# Mutating a helical minibinder against a DUF3788 domain-containing protein

The starting design is an 82-residue minibinder set against a DUF3788 domain-containing protein from the Terrabacteria group. Its first helix lies across the target's strands and neighbouring loops, and its second helix also reaches the loops. All structures and binding changes described here are computed, not measured.

Target sequence: MMDWNALYSNEESPSLEQVAEYINNPLWVEFNSRIQSAYQVKPCMEYSRCSMQAGWNIKYKKGGKSLCTLYPMEGCFIALVVVGNRELTEAELLMPLCSGYVQTVFKNTKTGNGLKWLMLEVRDSEIMENVLRLINLRKRIPS

Starting binder: GLSLKEKIKKIKKTEQQIEDVMAEIVVAKYVIKRLKKKLKKGGLSKKERKETKERIRELKTIKKELEAKLKALMKKLKKLKQ

The two are predicted to dock like this:
């Protein structure tokens, strides 16, 4: 399988459908549908030289704040989700309900400049649901 | 000078830029870690090992650029809030 960057240069963004074809995992379609319907937002394609496989990533924002950034991979995607000081207590209370993988990432992620930046590989429905719950905490912050 | 509205708008824009740069730095760190594991695991051809090492060097350079940009944005934000 070709590297993501080799398929789409920084001058030619893919569609969500082209991203779905690359990932080849129905969780991608479901996750994007859930975000768009829950928050009534549209994806923004952004190019990064330092993403997982250099190339286009997908960002969702609401009220000027990031809900998540999504990085395509073969067979899965990575969600970058932010937990700030205001939602930290709720995120900690959520952890016993999350998979061991999510709990481990949460525990091992250091706070940088008052923010906890979670890099979560979404490979199954349980992890996807955990990520969606974490995003919902972020959305509750006033702009 | 700037009106209060204009100052608040610039502060919010700068905060958004900081968040975006922080995200890129986090991703760069993560990718470097995964590529280093790939090198340790083995199974790469001589060409693939060379390309992987080159990608790591490129990412480290990009990360340094982003860290410098983050410092500059944080200074800008501090000035705006004074």
């Amino acid at each position: 399988m070709m590297d993501w960057n080799a398929l789409y240069s920084n001058e030619e963004s893919p569609s969500l459908e082209q991203v779905a074809e690359y990932i080849n995992n129905p969780l991608w379609v479901e996750f994007n549908s859930r975000i768009q319907s829950a928050y009534q937002v549209k994806p923004c394609m952004e190019y990064s030289r330092c993403s997982m496989q250099a190339g286009w990533n997908i960002k969702y924002k609401k009220g000027g704040k990031s809900l998540c950034t999504l990085y395509p991979m073969e067979g899965c995607f990575i969600a970058l989700v932010v937990v700030g000081n205001r939602e930290l207590t709720e995120a900690e209370l959520l952890m016993p309900l999350c998979s061991g993988y999510v709990q481990t990432v949460f525990k091992n992620t250091k706070t940088g400049n008052g923010l906890k930046w979670l890099m979560l590989e979404v490979r199954d429905s349980e992890i996807m649901e955990n990520v969606l719950r974490l995003i919902n905490l972020r959305k509750r912050i006033p702009s | 000078g700037l009106s209060l509205k204009e100052k608040i708008k610039k502060i919010k824009k700068t905060e958004q830029q900081i968040e975006d740069v922080m995200a890129e730095i986090v991703v760069a760190k993560y990718v470097i870690k995964r590529l280093k594991k790939k090198l340790k695991k083995g199974g790469l051809s001589k060409k693939e090992r060379k390309e992987t090492k080159e990608r790591i060097r490129e990412l480290k350079t990009i990360k340094k650029e982003l860290e410098a940009k983050l410092k500059a944005l944080m200074k800008k934000l501090k000035k705006l809030k004074q």

## 1. E24G and I62L

In helix 1, binder E24 hydrogen-bonds to target S48 and rests against C50. In helix 2, I62 lies against target R49 and C50. The predicted effect of E24G with I62L is much weaker engagement than in the starting design, which remains the current lead.

The mutant has no reliable bound pose. Glycine removes the hydrogen-bonding side chain and tends to destabilize helices, though I62L may contribute.

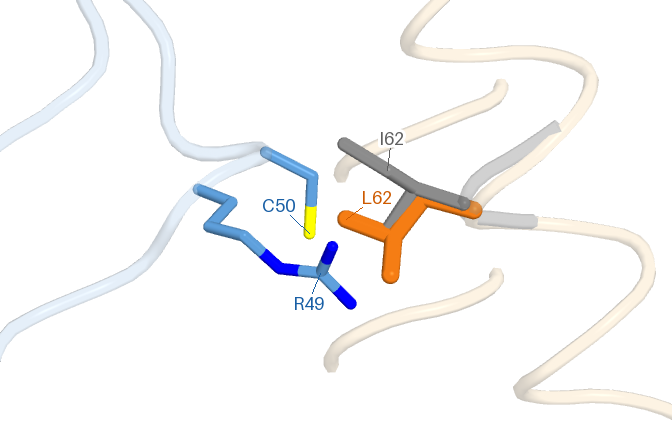
I62L laid onto the earlier pose near target R49 and C50, with the old side chain gray, the new one orange and target residues blue. Throughout, dashed lines are the polar contacts of just the one model drawn; some don't hold up in repeat predictions, and the text doesn't count them.

## 2. A23N, Y30F and R34M

Binder A23 touches target W117. Y30 contacts target M52, I78 and M119, and R34 contacts M52; both also make polar links to target E121. The mutations are expected to leave binding about unchanged, so the current lead stays.

N23 hydrogen-bonds to target T69 and Y71 and touches L80 and W117. F30 retains only target M119, and M34 only M52. Either the E121 links matter little or the new bonds compensate.

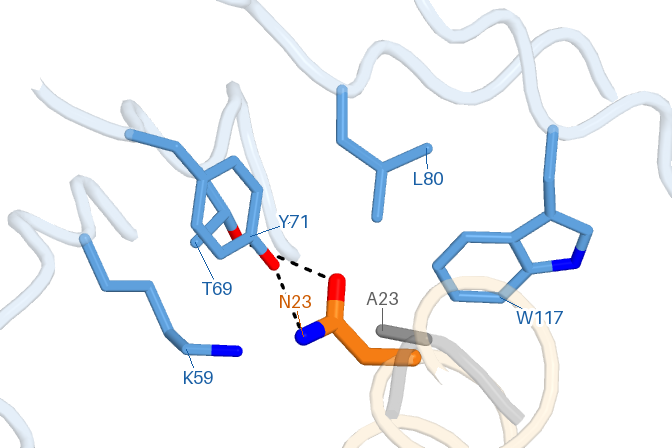
A23N with target K59, T69, Y71, L80 and W117.

## 3. E24S and R34Y

These mutations replace the binder's hydrogen-bond partner for target S48 and its salt-bridge partner for target E121. The mutant is predicted to be a poorer binder than the current lead and is dropped.

S24 only grazes target C50, which binder A28 no longer contacts, while Y34 keeps target M52. Serine is probably too short to do the glutamate's job.

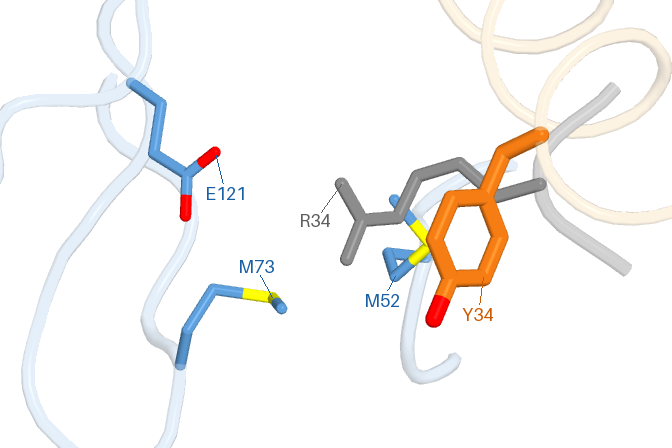
R34Y with target M52, M73 and E121.

## 4. K12I, E24F and E65Q

Binder K12 brushes target S143, E24 bonds to target S48, and E65 in helix 2 pairs with target R49. Predicted engagement falls relative to the current lead, which is retained.

I12 and Q65 make no lasting contact. F24 sits against target C50, but its ring cannot replace the hydrogen bond. That loss or the missing salt bridge could explain the decline.

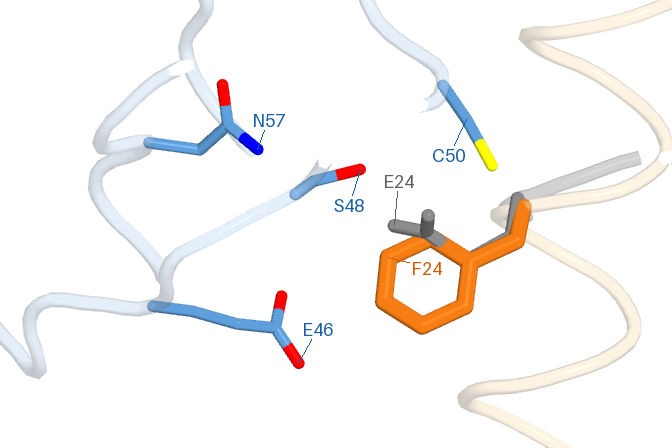
E24F with target E46, S48, C50 and N57.

## 5. E19F and E24R

Binder E19 lies on target W117 and forms a salt bridge with R138, while E24 contacts target S48 and C50. Replacing both is expected to weaken binding greatly, and neither mutation is kept.

The pose shifts. F19 meets target S66, V82, L115 and W117, and R24 touches C50, but both glutamates' polar links disappear, as does the bridge from binder D20 to target K61. Added hydrophobic contact apparently cannot make up for them.

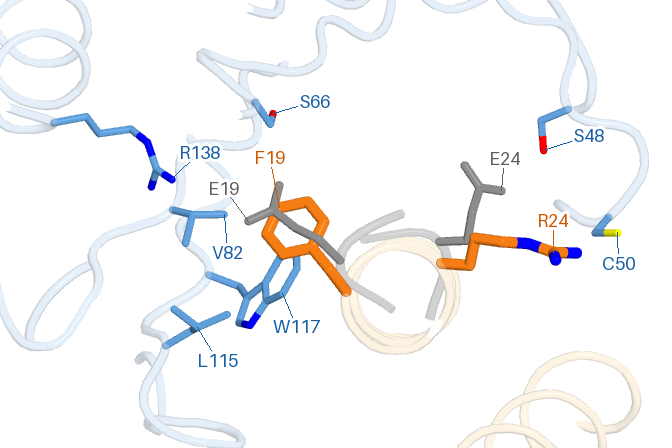
E19F and E24R with target S48, C50, S66, V82, L115, W117 and R138.

## 6. Y30F, R34E and M74Y

Binder Y30 and R34 share target M52 and E121, while M74 in helix 2 contacts target N113. The mutant is predicted to be on par with the current lead and is not adopted.

F30 contacts target M52 and M119, E34 keeps M52, and Y74 only skims N113. Tolerance of a charge reversal at position 34 suggests that the E121 bridge contributes little.

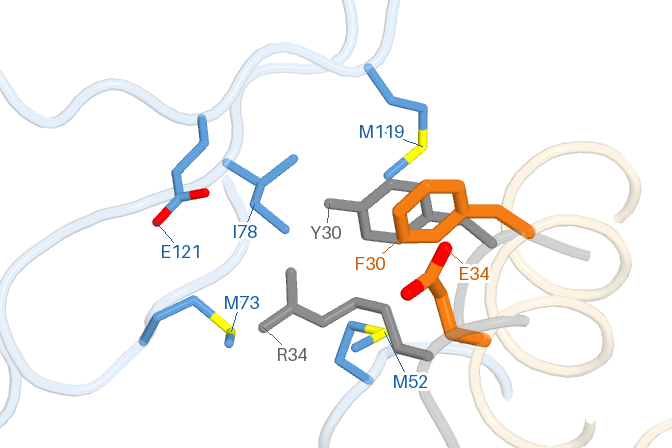
Y30F and R34E with target M52, M73, I78, M119 and E121.

## 7. K37A and R57K

Neither binder K37 in helix 1 nor R57 in helix 2 has a persistent target contact. Modelled engagement is comparable to that of the current lead, which stands.

The replacements also stay clear of the target. Binder R34 loses its bridge to target E121, again without evident cost.

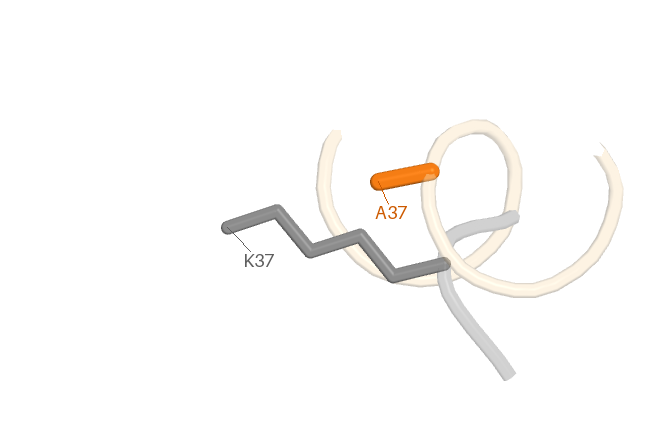
K37A, with no target residue close enough to be drawn.

## 8. E19Y, I62Y and M74E

Binder E19 contacts target W117 and R138, I62 contacts target R49 and C50, and M74 contacts target N113. Together, the mutations are expected to weaken binding and are discarded.

Y62 keeps the isoleucine's partners, while E74 hardly reaches target N113. Y19 touches target S66, V82 and W117 but gives up R138. As with F19, the contacts from binder Q16 to target G64 and binder D20 to target K61 vanish, suggesting that a ring here disturbs its neighbours.

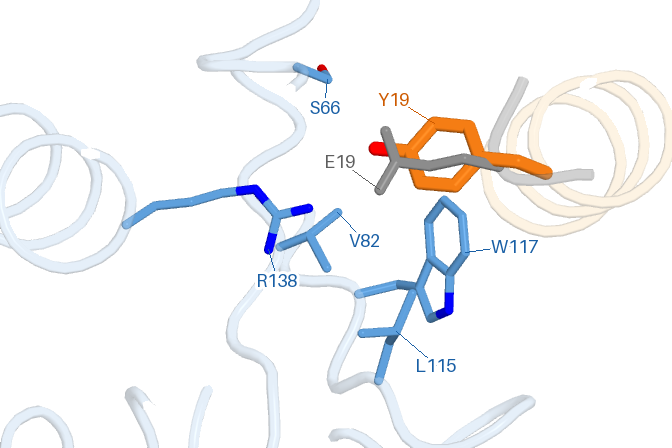
E19Y with target S66, V82, L115, W117 and R138.

## 9. V27K and L70F

Binder V27 nestles among target C50, S51, Y71 and M119, while L70 in helix 2 grazes target N113. The prediction is a far poorer binder, so the current lead is unchanged.

K27 keeps target C50 and Y71 and hydrogen-bonds to N57, and F70 settles against N113. However, binder Q16, M22 and A23 each lose packing. A long, charged side chain probably fits badly in this compact, largely nonpolar site.

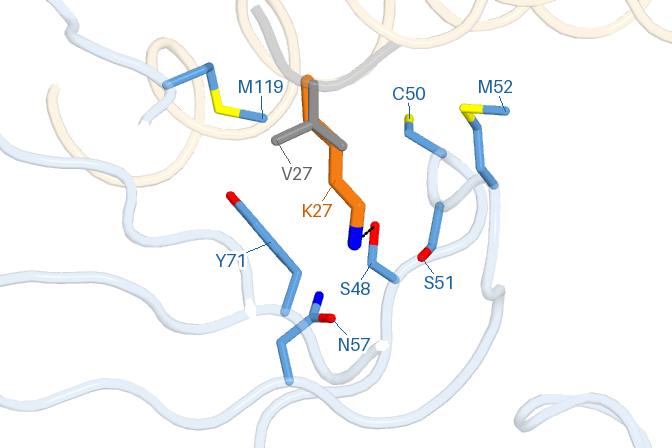
V27K with target S48, C50, S51, M52, N57, Y71 and M119.

## 10. Y30F and L59W

Binder Y30 contacts target M52, I78, M119 and E121, and L59 in helix 2 rests on target C50. Predicted engagement drops sharply, and the mutant is set aside.

No dependable pose emerges. Since Y30F is tolerated in mutants 2 and 6, L59W is the likelier cause, perhaps because tryptophan crowds the target's C50 loop.

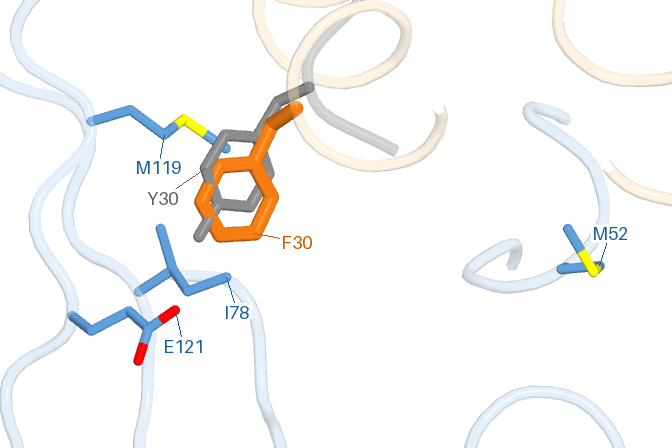
Y30F with target M52, I78, M119 and E121.

## 11. E24L and R34Q

Binder E24 contacts target S48 and C50, and R34 contacts target M52 and E121. These mutations are expected to weaken binding severely and are not carried forward.

The binding mode becomes uncertain. Position 34 accepts methionine and glutamate in other mutants, so suspicion falls on L24, whose side chain cannot hydrogen-bond to target S48.

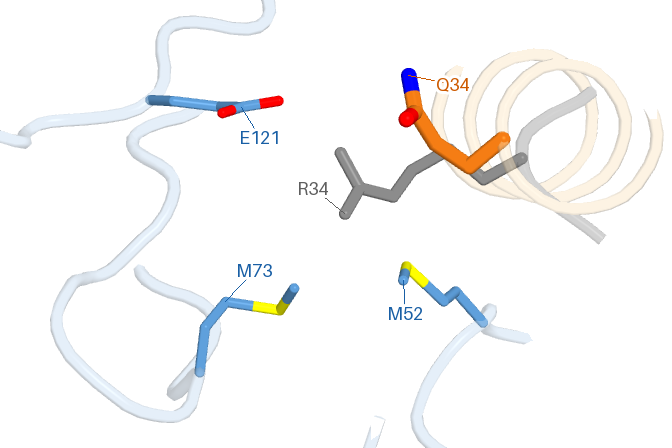
R34Q with target M52, M73 and E121.

## 12. Q16E and L66Y

Binder Q16 touches target G64 and hydrogen-bonds to its backbone, while L66 in helix 2 brushes target C50. The mutant is predicted to be a better binder and becomes the current lead.

E16 loses the hydrogen bond but stays against target G64 and gains a salt bridge with K61. Y66 makes fuller contact with target C50. Charge pairing and closer packing are both plausible causes, and this mutant cannot separate them.

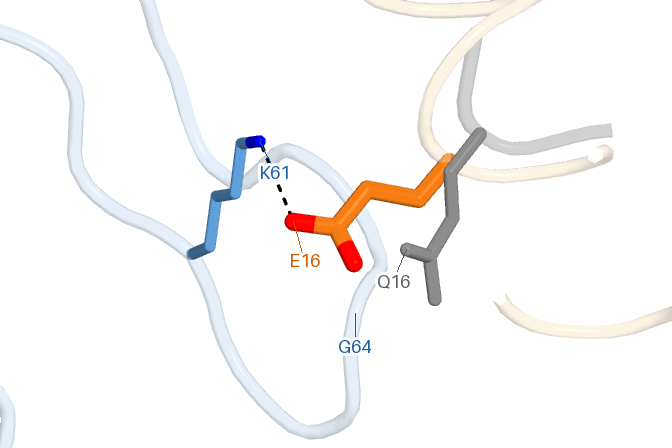
Q16E with target K61 and G64.

## 13. V27T and V31S

In the current lead, binder V27 contacts target C50, Y71 and M119, and V31 contacts target S51 and M52. Modelled engagement is about the same, and neither mutation is adopted here.

T27, similar to valine in shape, keeps its partners and hydrogen-bonds to target Y71. S31 bonds to the backbone of target C50 and M52. The new bonds may merely repay the cost of burying hydroxyl groups.

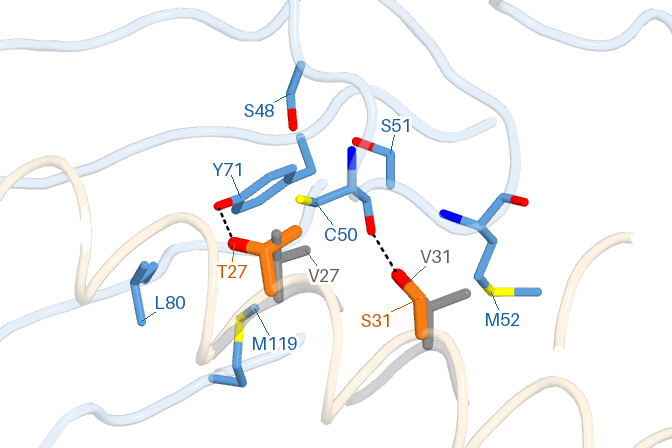
V27T and V31S with target S48, C50, S51, M52, Y71, L80 and M119.

## 14. A23K and E24D

Binder A23 lightly touches target K59, Y71, L80 and W117, and E24 bonds to target S48. The pair is expected to weaken binding, leaving the current lead in place.

K23 bridges to target E46 and contacts L80 and W117, but approaches the positive target K59. D24 scarcely reaches target S48, and binder E16 loses target K61. Repulsion and the shorter acid may both contribute.

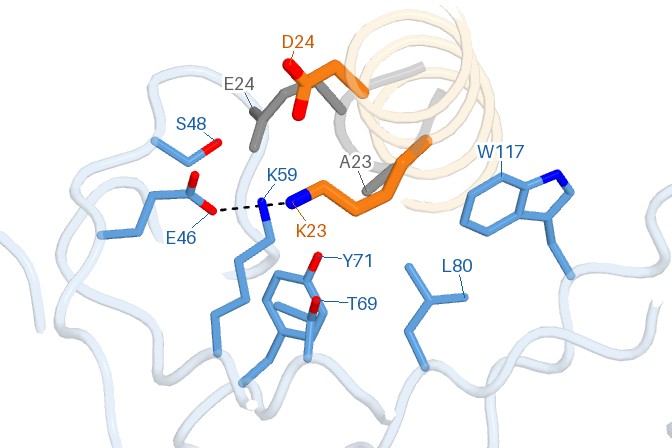
A23K and E24D with target E46, S48, K59, T69, Y71, L80 and W117.

## 15. E19V, V26N and V31L

Binder E19 contacts target W117, R138 and the S66 backbone. V26 lies on target W117 and M119, and V31 on target S51 and M52. The mutant is predicted to bind far more poorly than the current lead and is dropped.

It cannot be placed reliably on the target. Losing a salt bridge, putting an amide on a hydrophobic patch and enlarging position 31 are all possible causes.

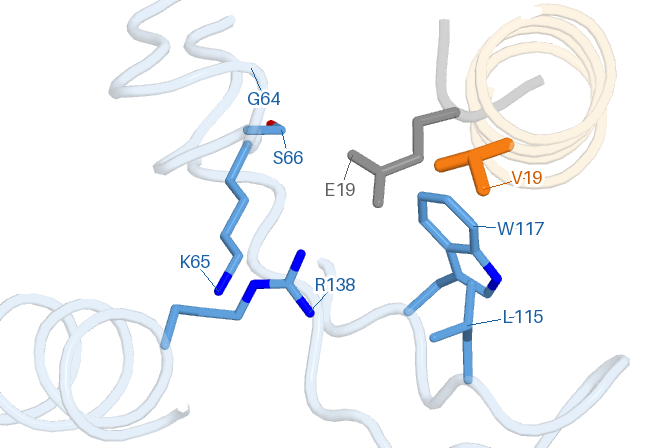
E19V with target G64, K65, S66, L115, W117 and R138.

## 16. V31S, L35F and E65R

Binder V31 touches target S51 and M52, L35 touches target M52, and E65 pairs with target R49. Predicted engagement improves over the current lead, and all three mutations are kept.

S31 again bonds to the backbone of target C50 and M52, while F35 lies against M52. R65 has no stable contact, but binder E58 takes over the bridge to target R49. Since V31S with V27T brings no gain, F35 or the rearranged charges may matter, though no mutation is isolated.

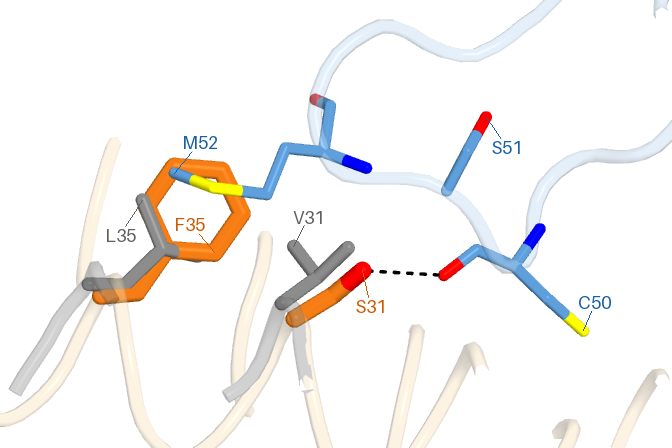
V31S and L35F with target C50, S51 and M52.

## The final design and what the predictions favor

Mutant 16 is the best design overall, carrying Q16E, V31S, L35F, E65R and L66Y. It has a confidently modelled interface and is predicted to bind far better than the start.

Final binder: GLSLKEKIKKIKKTEEQIEDVMAEIVVAKYSIKRFKKKLKKGGLSKKERKETKERIRELKTIKKRYEAKLKALMKKLKKLKQ

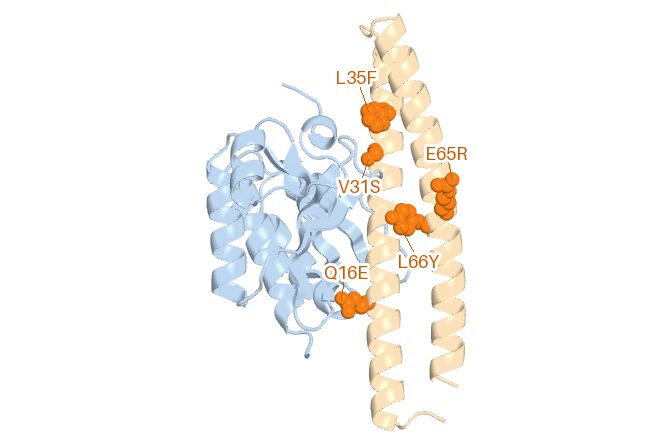
The final complex, with the target pale blue, the binder pale orange and side chains that differ from the start as orange spheres.

The predictions favor acidic residues at binder positions 16, 19 and 20, facing target K61, R138 and K59. They also favor glutamate at 24, which reaches target S48. Every mutant replacing E19 or E24 fares worse, although each carries other mutations too.

In the middle of the interface, binder M22, A23, V26, V27 and Y30 cover target W117, Y71 and M119, with compact side chains preferred at 27. Around the target loop from R49 to M52, the favored combination is a small hydroxyl at 31, aromatics at 35 and 66, aliphatic residues at 59 and 62, and an acid near target R49. Polar links to target E121 appear dispensable.

The predictions argue against rings at binder position 19, lysine at 23 or 27 and tryptophan at 59, and against trading the glutamates' polar contacts for hydrophobic bulk.